Researcher: The target is a polysaccharide deacetylase from Odoribacteraceae.

Target sequence: MITKLKCVYRKITQKSRLEEYRQILTAAIGQGYRVMTLREWVELGFPRDKIFLLRHDVDIDARGAGRMYEIEKELHVRATYYFRHITMRPALMKRMLSDGFEVGLHYETLATFIRESRLETKEQLSEDIYTICRTRLTREIACFREEIGEMQSICSHGSKWNRKLDVSNCLLADEKFREENGILFETYDPELLDNISTYISDSSLNHNHAWRYGKSPLQAIENGDAVILLLTHPGHWNYDFCSNIRKLWLSFVDPN

Starting nanobody: QLQLVESGGGLVQPGGSLRLSCEASGFTVGLYVMAWYRQAPGKQRELVAFIMVLGGTNYADSVKGRFTISRDNAKNTVYLQMNSLRPEDTAIYYCAKINLELPDDEDNYWGKGTPVTVSS

In silico complex, binder last:
């Protein structure tokens, strides 16, 4: 019965890249890489001896995030997941935390303000606006901690509104803000980025059929690169008929 | 308002050296990840090197050991020192301000490029 059910659904999962993801993790483990969360890496003082950092920005596909999380559990590794307000799944996120995974907010606070206020130019961004947005972000962090659990890191979600005015949400999360809110790091902090040997992003895989910065995870692993960051967006890995329809709908209704 | 102006390209013999410069205006290079890309005729644009905010550097495997990216914050300028040049290094070289937060290389801010030709 289970074998026949798997055969029936084989077509639905033919385009899935989740097995490729498993193969990447298996290769890293087999080459002696230590797979750890971003928080763990930072708390250890940025170790450099064959470190593999898995960061997942959950922009639209929380179900895909769940499937990647199950693969990581099967392989006995832990990763870092950032969820937007529109992709939050409290039950999943609480399970991730209880299993020792890192979970944080994929915040878009300045972008949302730009959209809601219909700002047209960068010059309209005053210090009063940054103060308002920092207050909002503080509330977003508090709400996350109340509903989900601990959070010591945040990750900016860049959108068309940030592109329009050429401004980053990261401007809200300076050192003072992080200290005041018990945030250990923002994922784009220079100190974090400077300690990464090889920065890999899947963002170009679906459009260009190539890794965004020209090096695949398997190449980096084979080369023995000291600190590999693999940034994924679960929607680029999780494909089947239902997931594809869901992602189209979520992309259509996404205000950012 | 924002400008990236590349210079230092030209014709050079194999084994030779060139130093590319990218002068920025309208923003401070030291606050951003800055990069050099290149595009050979009929090829896609490819990353050559980038320099991070605190000075960490990264190189394409094909240029590692031969090319050095550097930055002079006082002059608001990024450099690419290219040594041991080969014919396959022939390309238009572009300076870029990288946007790691957005998904596509088109979201980078690009200079106009400076041509480099390596031939006998």
């Amino acid at each position: 019965m289970i074998t026949k059910l798997k055969c029936v659904y084989r077509k639905i999962t033919q385009k899935s890249r989740l097995e490729e993801y498993r193969q990447i993790l298996t290769a890293a483990i087999g080459q002696g890489y230590r797979v750890m969360t971003l928080r763990e890496w930072v708390e250890l003082g940025f170790p450099r001896d064959k470190i593999f950092l898995l960061r997942h920005d959950v922009d639209i596909d929380a179900r895909g995030a769940g499937r990647m999380y199950e693969i990581e559990k099967e392989l006995h590794v832990r990763a870092t997941y950032y969820f937007r307000h529109i992709t939050m799944r409290p039950a999943l996120m609480k399970r991730m935390l209880s299993d020792g995974f890192e979970v944080g907010l994929h915040y878009e606070t300045l972008a949302t303000f730009i959209r809601e206020s219909r700002l047209e130019t960068k010059e309209q961004l005053s210090e009063d606006i940054y103060t308002i947005c920092r207050t909002r972000l503080t509330r977003e962090i508090a709400c996350f901690r109340e509903e989900i659990g601990e959070m010591q890191s945040i990750c900016s979600h860049g959108s068309k509104w940030n592109r329009k005015l050429d401004v980053s949400n990261c401007l809200l999360a300076d050192e003072k803000f992080r200290e005041e809110n018990g945030i250990l790091f923002e994922t784009y902090d220079p100190e974090l980025l400077d300690n990464i040997s090889t920065y890999i992003s899947d963002s170009s895989l679906n459009h260009n059929h190539a890794w965004r910065y020209g090096k695949s995870p398997l190449q980096a692993i084979e080369n023995g690169d000291a600190v590999i960051l693999l940034l994924t967006h679960p929607g680029h890995w999780n494909y089947d008929f239902c997931s594809n329809i869901r992602k189209l709908w979520l992309s259509f209704v996404d205000p950012n | 308002q924002l400008q990236l102006v590349e210079s230092g390209g030209g014709l050079v013999q194999p084994g030779g050296s060139l130093r590319l410069s990218c002068e920025a205006s309208g923003f401070t290079v030291g606050l951003y990840v800055m990069a050099w890309y290149r595009q050979a005729p009929g090829k896609q644009r490819e990353l050559v090197a980038f320099i991070m905010v605190l000075g960490g550097t990264n190189y394409a495997d094909s240029v590692k050991g031969r090319f050095t990216i550097s930055r002079d914050n006082a002059k608001n300028t990024v450099y690419l020192q290219m040594n041991s040049l080969r014919p396959e290094d022939t390309a238009i070289y572009y300076c870029a301000k990288i946007n790691l937060e957005l998904p596509d290389d088109e979201d980078n801010y690009w200079g106009k490029g400076t041509p480099v030709t390596v031939s006998s």

Modeller: All structures and outcomes here are computed predictions of the interface, not measurements.

Researcher: Numbering each chain sequentially, what happens when the binder changes asparagine 58 to glutamate in CDR2 and proline 103 to tryptophan in CDR3?

Modeller: A predicted loss, so the starting design remains our template. Position 58 shifts its hydrogen bond along the target backbone, from Ser197 to Tyr199. Trp103 reaches target His233 and His236 and keeps the backbone bond to Ser203, but drops the one to Arg212. Either substitution could be responsible.

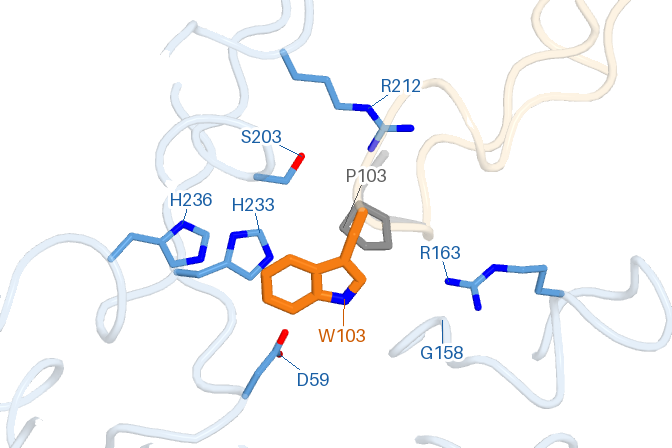
Proline 103 to tryptophan near target Ser203, Arg212, His233 and His236, with the old side chain gray, the new orange and target residues blue. Each close-up shows one of several predicted models, with close polar atoms joined by dashes; the text follows the consensus of the predictions, so the two can differ.

Researcher: What about methionine 52 to glycine in CDR2, with leucine 102 to phenylalanine in CDR3?

Modeller: This candidate gives a predicted loss. Met52 rests against target Leu193 and Asp194, whereas glycine only grazes Asp194. Phe102 trades target Ser159 for Asn162. Removing methionine's packing plausibly hurts, though its effect isn't isolated.

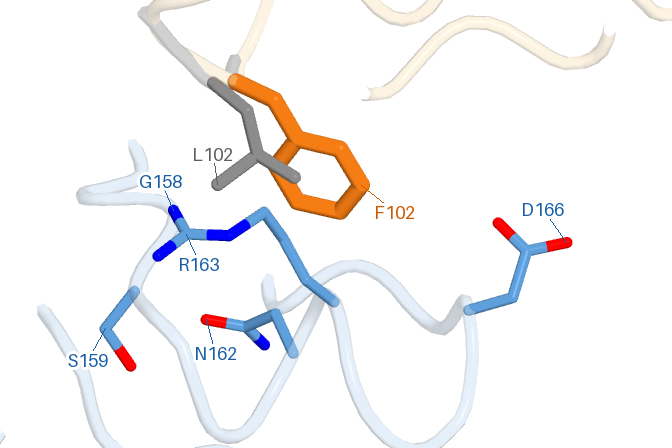
Leucine 102 to phenylalanine beside target Gly158, Ser159, Asn162 and Arg163.

Researcher: And lysine 97 to asparagine, in CDR3?

Modeller: That brings a predicted loss. Lysine forms a salt bridge with target Asp166, while the shorter, neutral asparagine finds no lasting partner. Binder Asn58 also loses its hydrogen bond, and new contacts from binder Ile98 and Leu100 apparently don't compensate.

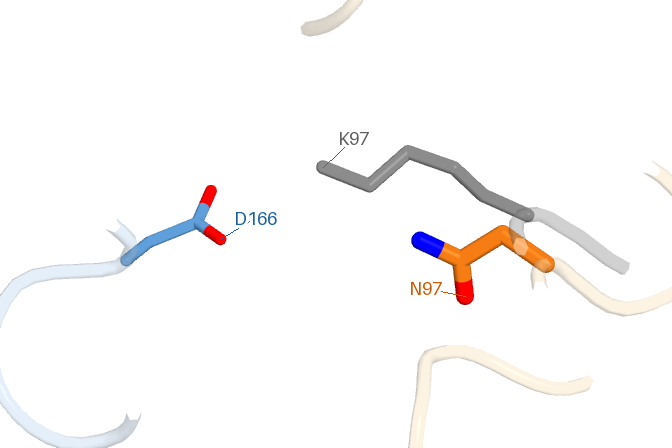
Lysine 97 to asparagine beside target Asp166.

Researcher: Within CDR3, how do glutamate 101 to proline and aspartate 104 to leucine fare?

Modeller: The predicted loss is large. In the template, Glu101 hydrogen-bonds to target Ser156 and Ser168 and lies against Tyr188, while Asp104's backbone bonds to target Arg212. The candidate can't be placed reliably, so its contacts are unknown. Proline lacks glutamate's bonding groups and may distort the loop.

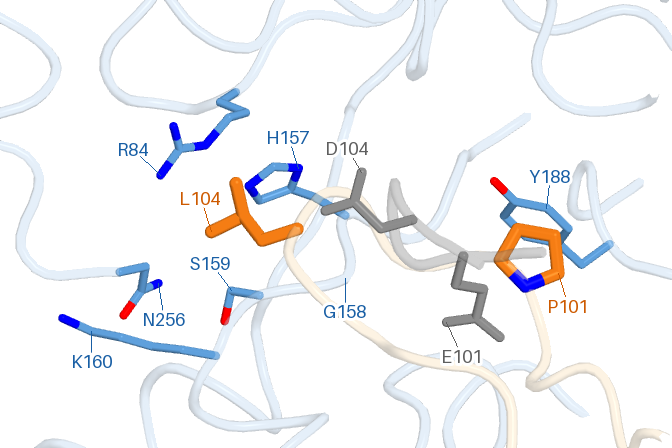
Glutamate 101 to proline and aspartate 104 to leucine, overlaid on the template's pose near target Gly158, Ser159 and Tyr188.

Researcher: Suppose we change glutamate 101 to leucine and aspartate 105 to asparagine?

Modeller: A large predicted loss follows. Leu101 touches target Ser168, Cys170 and Tyr188, but its side chain can't hydrogen-bond to the serines. Asn105 replaces a salt bridge to target Arg212 with hydrogen bonds, and binder Leu102 leaves target Ser159. Either missing carboxylate could matter.

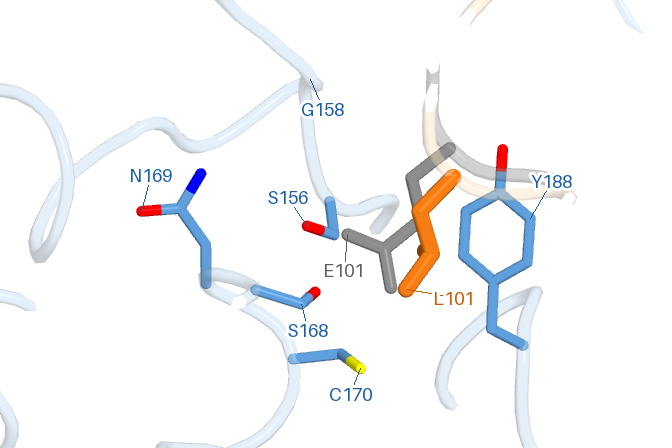
Glutamate 101 to leucine among target Ser156, Ser168, Cys170 and Tyr188.

Researcher: What does glutamate 101 to aspartate do alone?

Modeller: It produces a predicted loss. Aspartate keeps the charge and the contacts with target Ser156, Ser168 and Tyr188, even adding a backbone bond to Gly158. The contacts don't explain this outcome; perhaps glutamate's extra carbon lets it reach the serines with less strain.

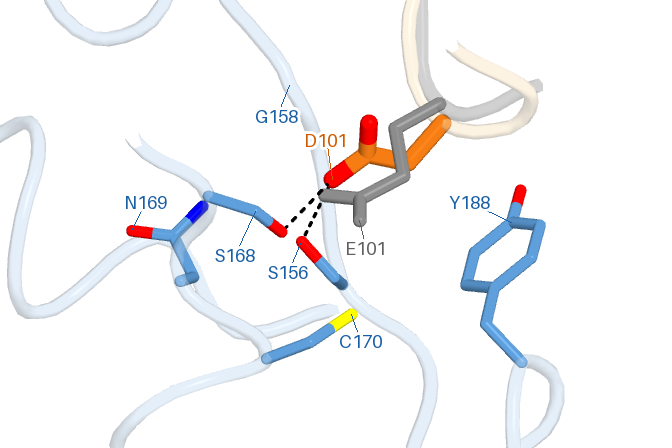
Glutamate 101 to aspartate among target Ser156, Gly158, Ser168 and Tyr188.

Researcher: How about leucine 102 to phenylalanine with asparagine 108 to aspartate, also in CDR3?

Modeller: Together they give a predicted loss. Phe102 again exchanges target Ser159 for Asn162. Asp108 gains a salt bridge to target Arg212, but binder Asp105 loses its own, so the charge pairing simply moves. Extra packing by binder Glu101 apparently isn't enough.

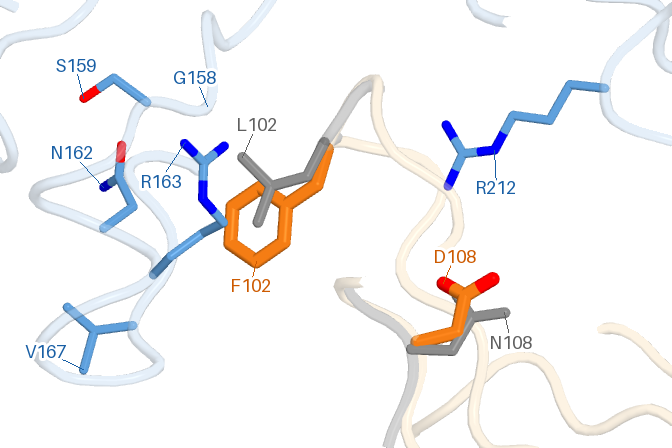
Leucine 102 to phenylalanine and asparagine 108 to aspartate near target Ser159, Asn162, Arg163 and Arg212.

Researcher: And leucine 54 to tyrosine in CDR2, with aspartate 105 to valine?

Modeller: That is a large predicted loss. The template's Leu54 nestles against target Pro190, Glu191 and Asp194, and its Asp105 pairs with target Arg212. No dependable arrangement emerges for the candidate. Valine can't form a salt bridge and tyrosine may be too bulky, but the cause is uncertain.

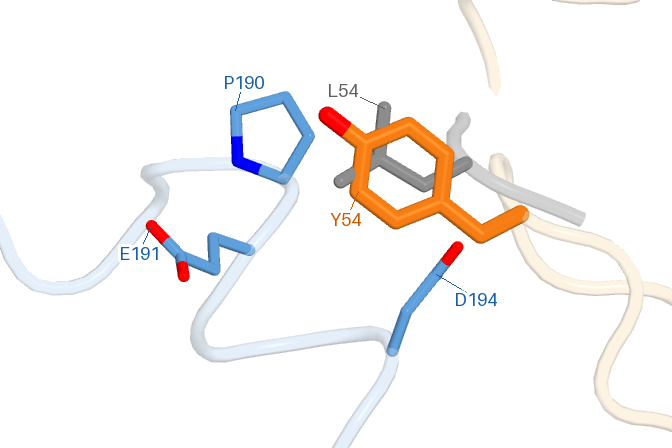
Leucine 54 to tyrosine near target Pro190, Glu191 and Asp194.

Researcher: What comes of methionine 52 to glycine with leucine 102 to tyrosine?

Modeller: A large predicted loss. Gly52 again gives up methionine's packing, Tyr102 swaps target Ser159 for Asn162, and binder Asp61 approaches the similarly charged target Asp225. The matching phenylalanine candidate suffers less, suggesting that tyrosine's hydroxyl adds a cost, although both rings touch the same residues.

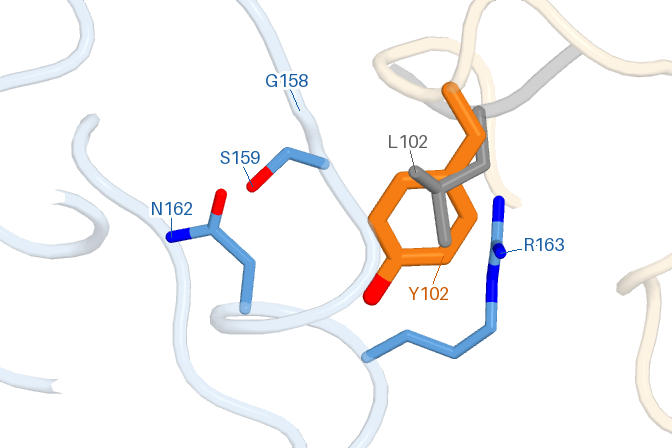
Leucine 102 to tyrosine beside target Gly158, Ser159, Asn162 and Arg163.

Researcher: How does glycine 55 to tyrosine fare, in CDR2?

Modeller: It shows a predicted loss, leaving the template unchanged. The backbone bond to target Asp194 survives, but the ring adds no packing and binder Leu54 loses contact with target Glu191. Glycine's small size or flexibility may suit this loop.

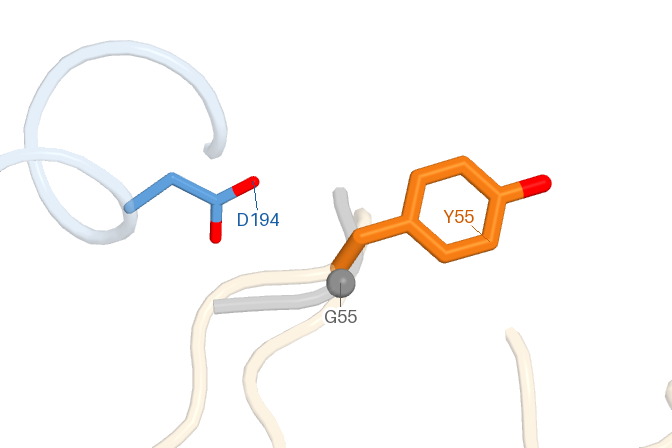
Glycine 55 to tyrosine beside target Asp194.

Researcher: What about tyrosine 32 to asparagine in CDR1, with aspartate 104 to serine?

Modeller: A predicted gain, and both substitutions enter the template. Neither residue at 32 contacts the target consistently, and Ser104 preserves the backbone bond to target Arg212. Elsewhere, binder Tyr109 settles against target Asp166, while binder Met52 leaves target Asp194. The benefit may be indirect and can't be assigned to either substitution.

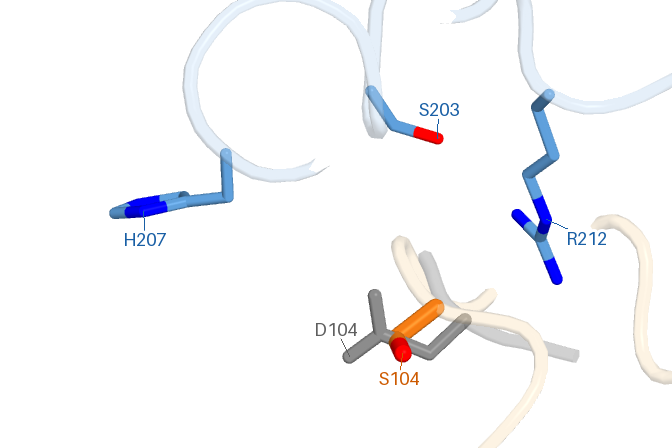
Aspartate 104 to serine near target Ser203, His207 and Arg212.

Researcher: And glycine 56 to alanine in CDR2, with asparagine 99 to tyrosine in CDR3?

Modeller: This pair yields a predicted gain and is carried forward. Ala56 keeps its backbone bond to target Asp194 and adds packing there, though binder Leu54 loses its bond to that residue. Position 99 gives up a backbone bond to target Arg212, instead lying against Arg163 and Asp166 and hydrogen-bonding to Val167's backbone. Both larger side chains may fill unused space.

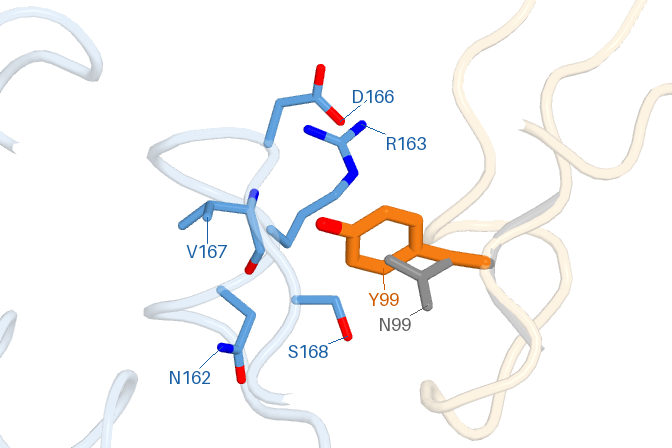
Asparagine 99 to tyrosine near target Arg163, Asp166 and Val167.

Researcher: What follows from leucine 102 to aspartate and aspartate 105 to threonine?

Modeller: A predicted loss against the updated template. Asp102 gains a salt bridge with target Arg163 but forfeits leucine's packing against Gly158 and Ser159. Thr105 only brushes target Ser204 and Arg212, losing the salt bridge. Binder Tyr99, Asp107 and Asn108 also lose hydrogen bonds, so the new charge pair seems outweighed.

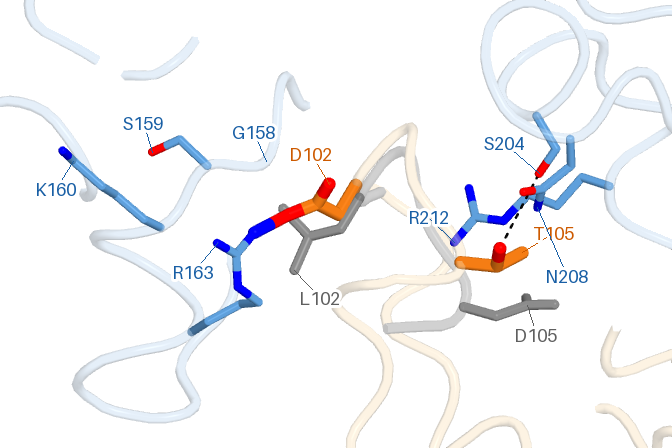
Leucine 102 to aspartate and aspartate 105 to threonine near target Gly158, Ser159, Arg163 and Arg212.

Researcher: How about glutamate 106 to tyrosine, in CDR3?

Modeller: The prediction is essentially unchanged, and the template keeps glutamate. Glu106 merely skims target Arg163 and tyrosine makes no persistent contact, so this side chain probably contributes little.

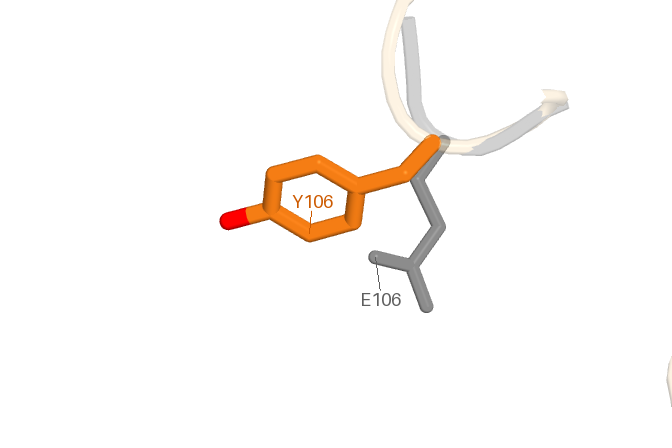
Glutamate 106 to tyrosine, with no target residue near enough to draw.

Researcher: And asparagine 58 to glutamine?

Modeller: The result is a predicted gain, and glutamine is kept. Asparagine bonds to the target backbone at Ser197; glutamine bonds to it at Tyr199 and Tyr213 and rests against Tyr199 and Lys215. Binder Tyr59 also gains a backbone bond to target Lys215. A longer amide seems useful here because it can both donate and accept hydrogen bonds. The earlier glutamate can only accept, though that candidate carries a second substitution.

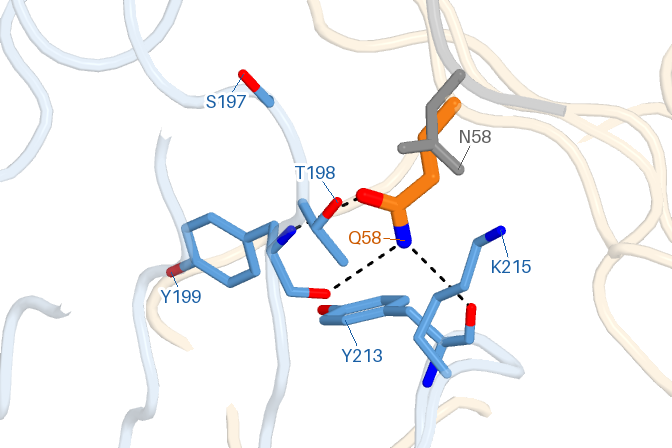
Asparagine 58 to glutamine among target Ser197, Tyr199, Tyr213 and Lys215.

Researcher: Which design is best overall?

Modeller: The one carrying Asn32, Ala56, Gln58, Tyr99 and Ser104. It shows a large predicted gain over the start, with a confidently modelled interface.

Its sequence: QLQLVESGGGLVQPGGSLRLSCEASGFTVGLNVMAWYRQAPGKQRELVAFIMVLGATQYADSVKGRFTISRDNAKNTVYLQMNSLRPEDTAIYYCAKIYLELPSDEDNYWGKGTPVTVSS

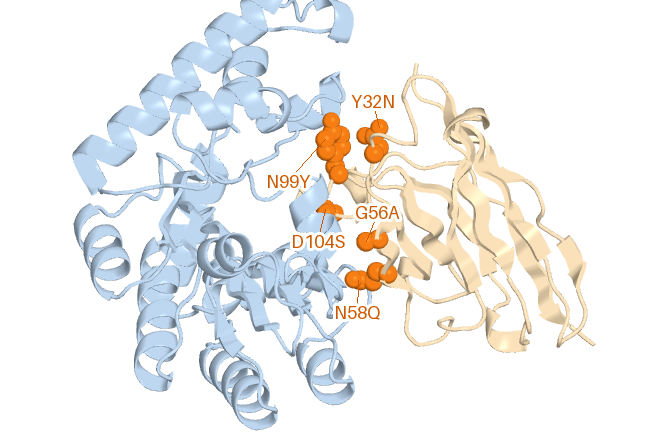
The final complex, with the target pale blue, the binder pale orange and side chains differing from the start as orange spheres.

Researcher: What does this target want from a binder?

Modeller: The predictions favor an interface carried mainly by CDR3 and CDR2. In CDR3, they favor glutamate at 101 for target Ser156 and Ser168, lysine at 97 for target Asp166, and probably aspartate at 105 for target Arg212. Binder Leu100 covers the hydrophobic patch of target Tyr188, Leu193, Tyr199 and Tyr213. Tyrosine at 99 and leucine at 102 also seem suitable, judging from paired substitutions.

In CDR2, they favor glutamine at 58 to reach the target backbone, small residues at 55 and 56 beside target Asp194, and probably nonpolar packing from methionine at 52 and leucine at 54.

The predictions argue against shortening the binder's Glu101, neutralizing its Lys97 or putting a bulky ring at 55. More tentatively, they disfavor glycine at 52, aromatic rings at 54, 102 or 103, aspartate at 102, and uncharged residues at 101 or 105.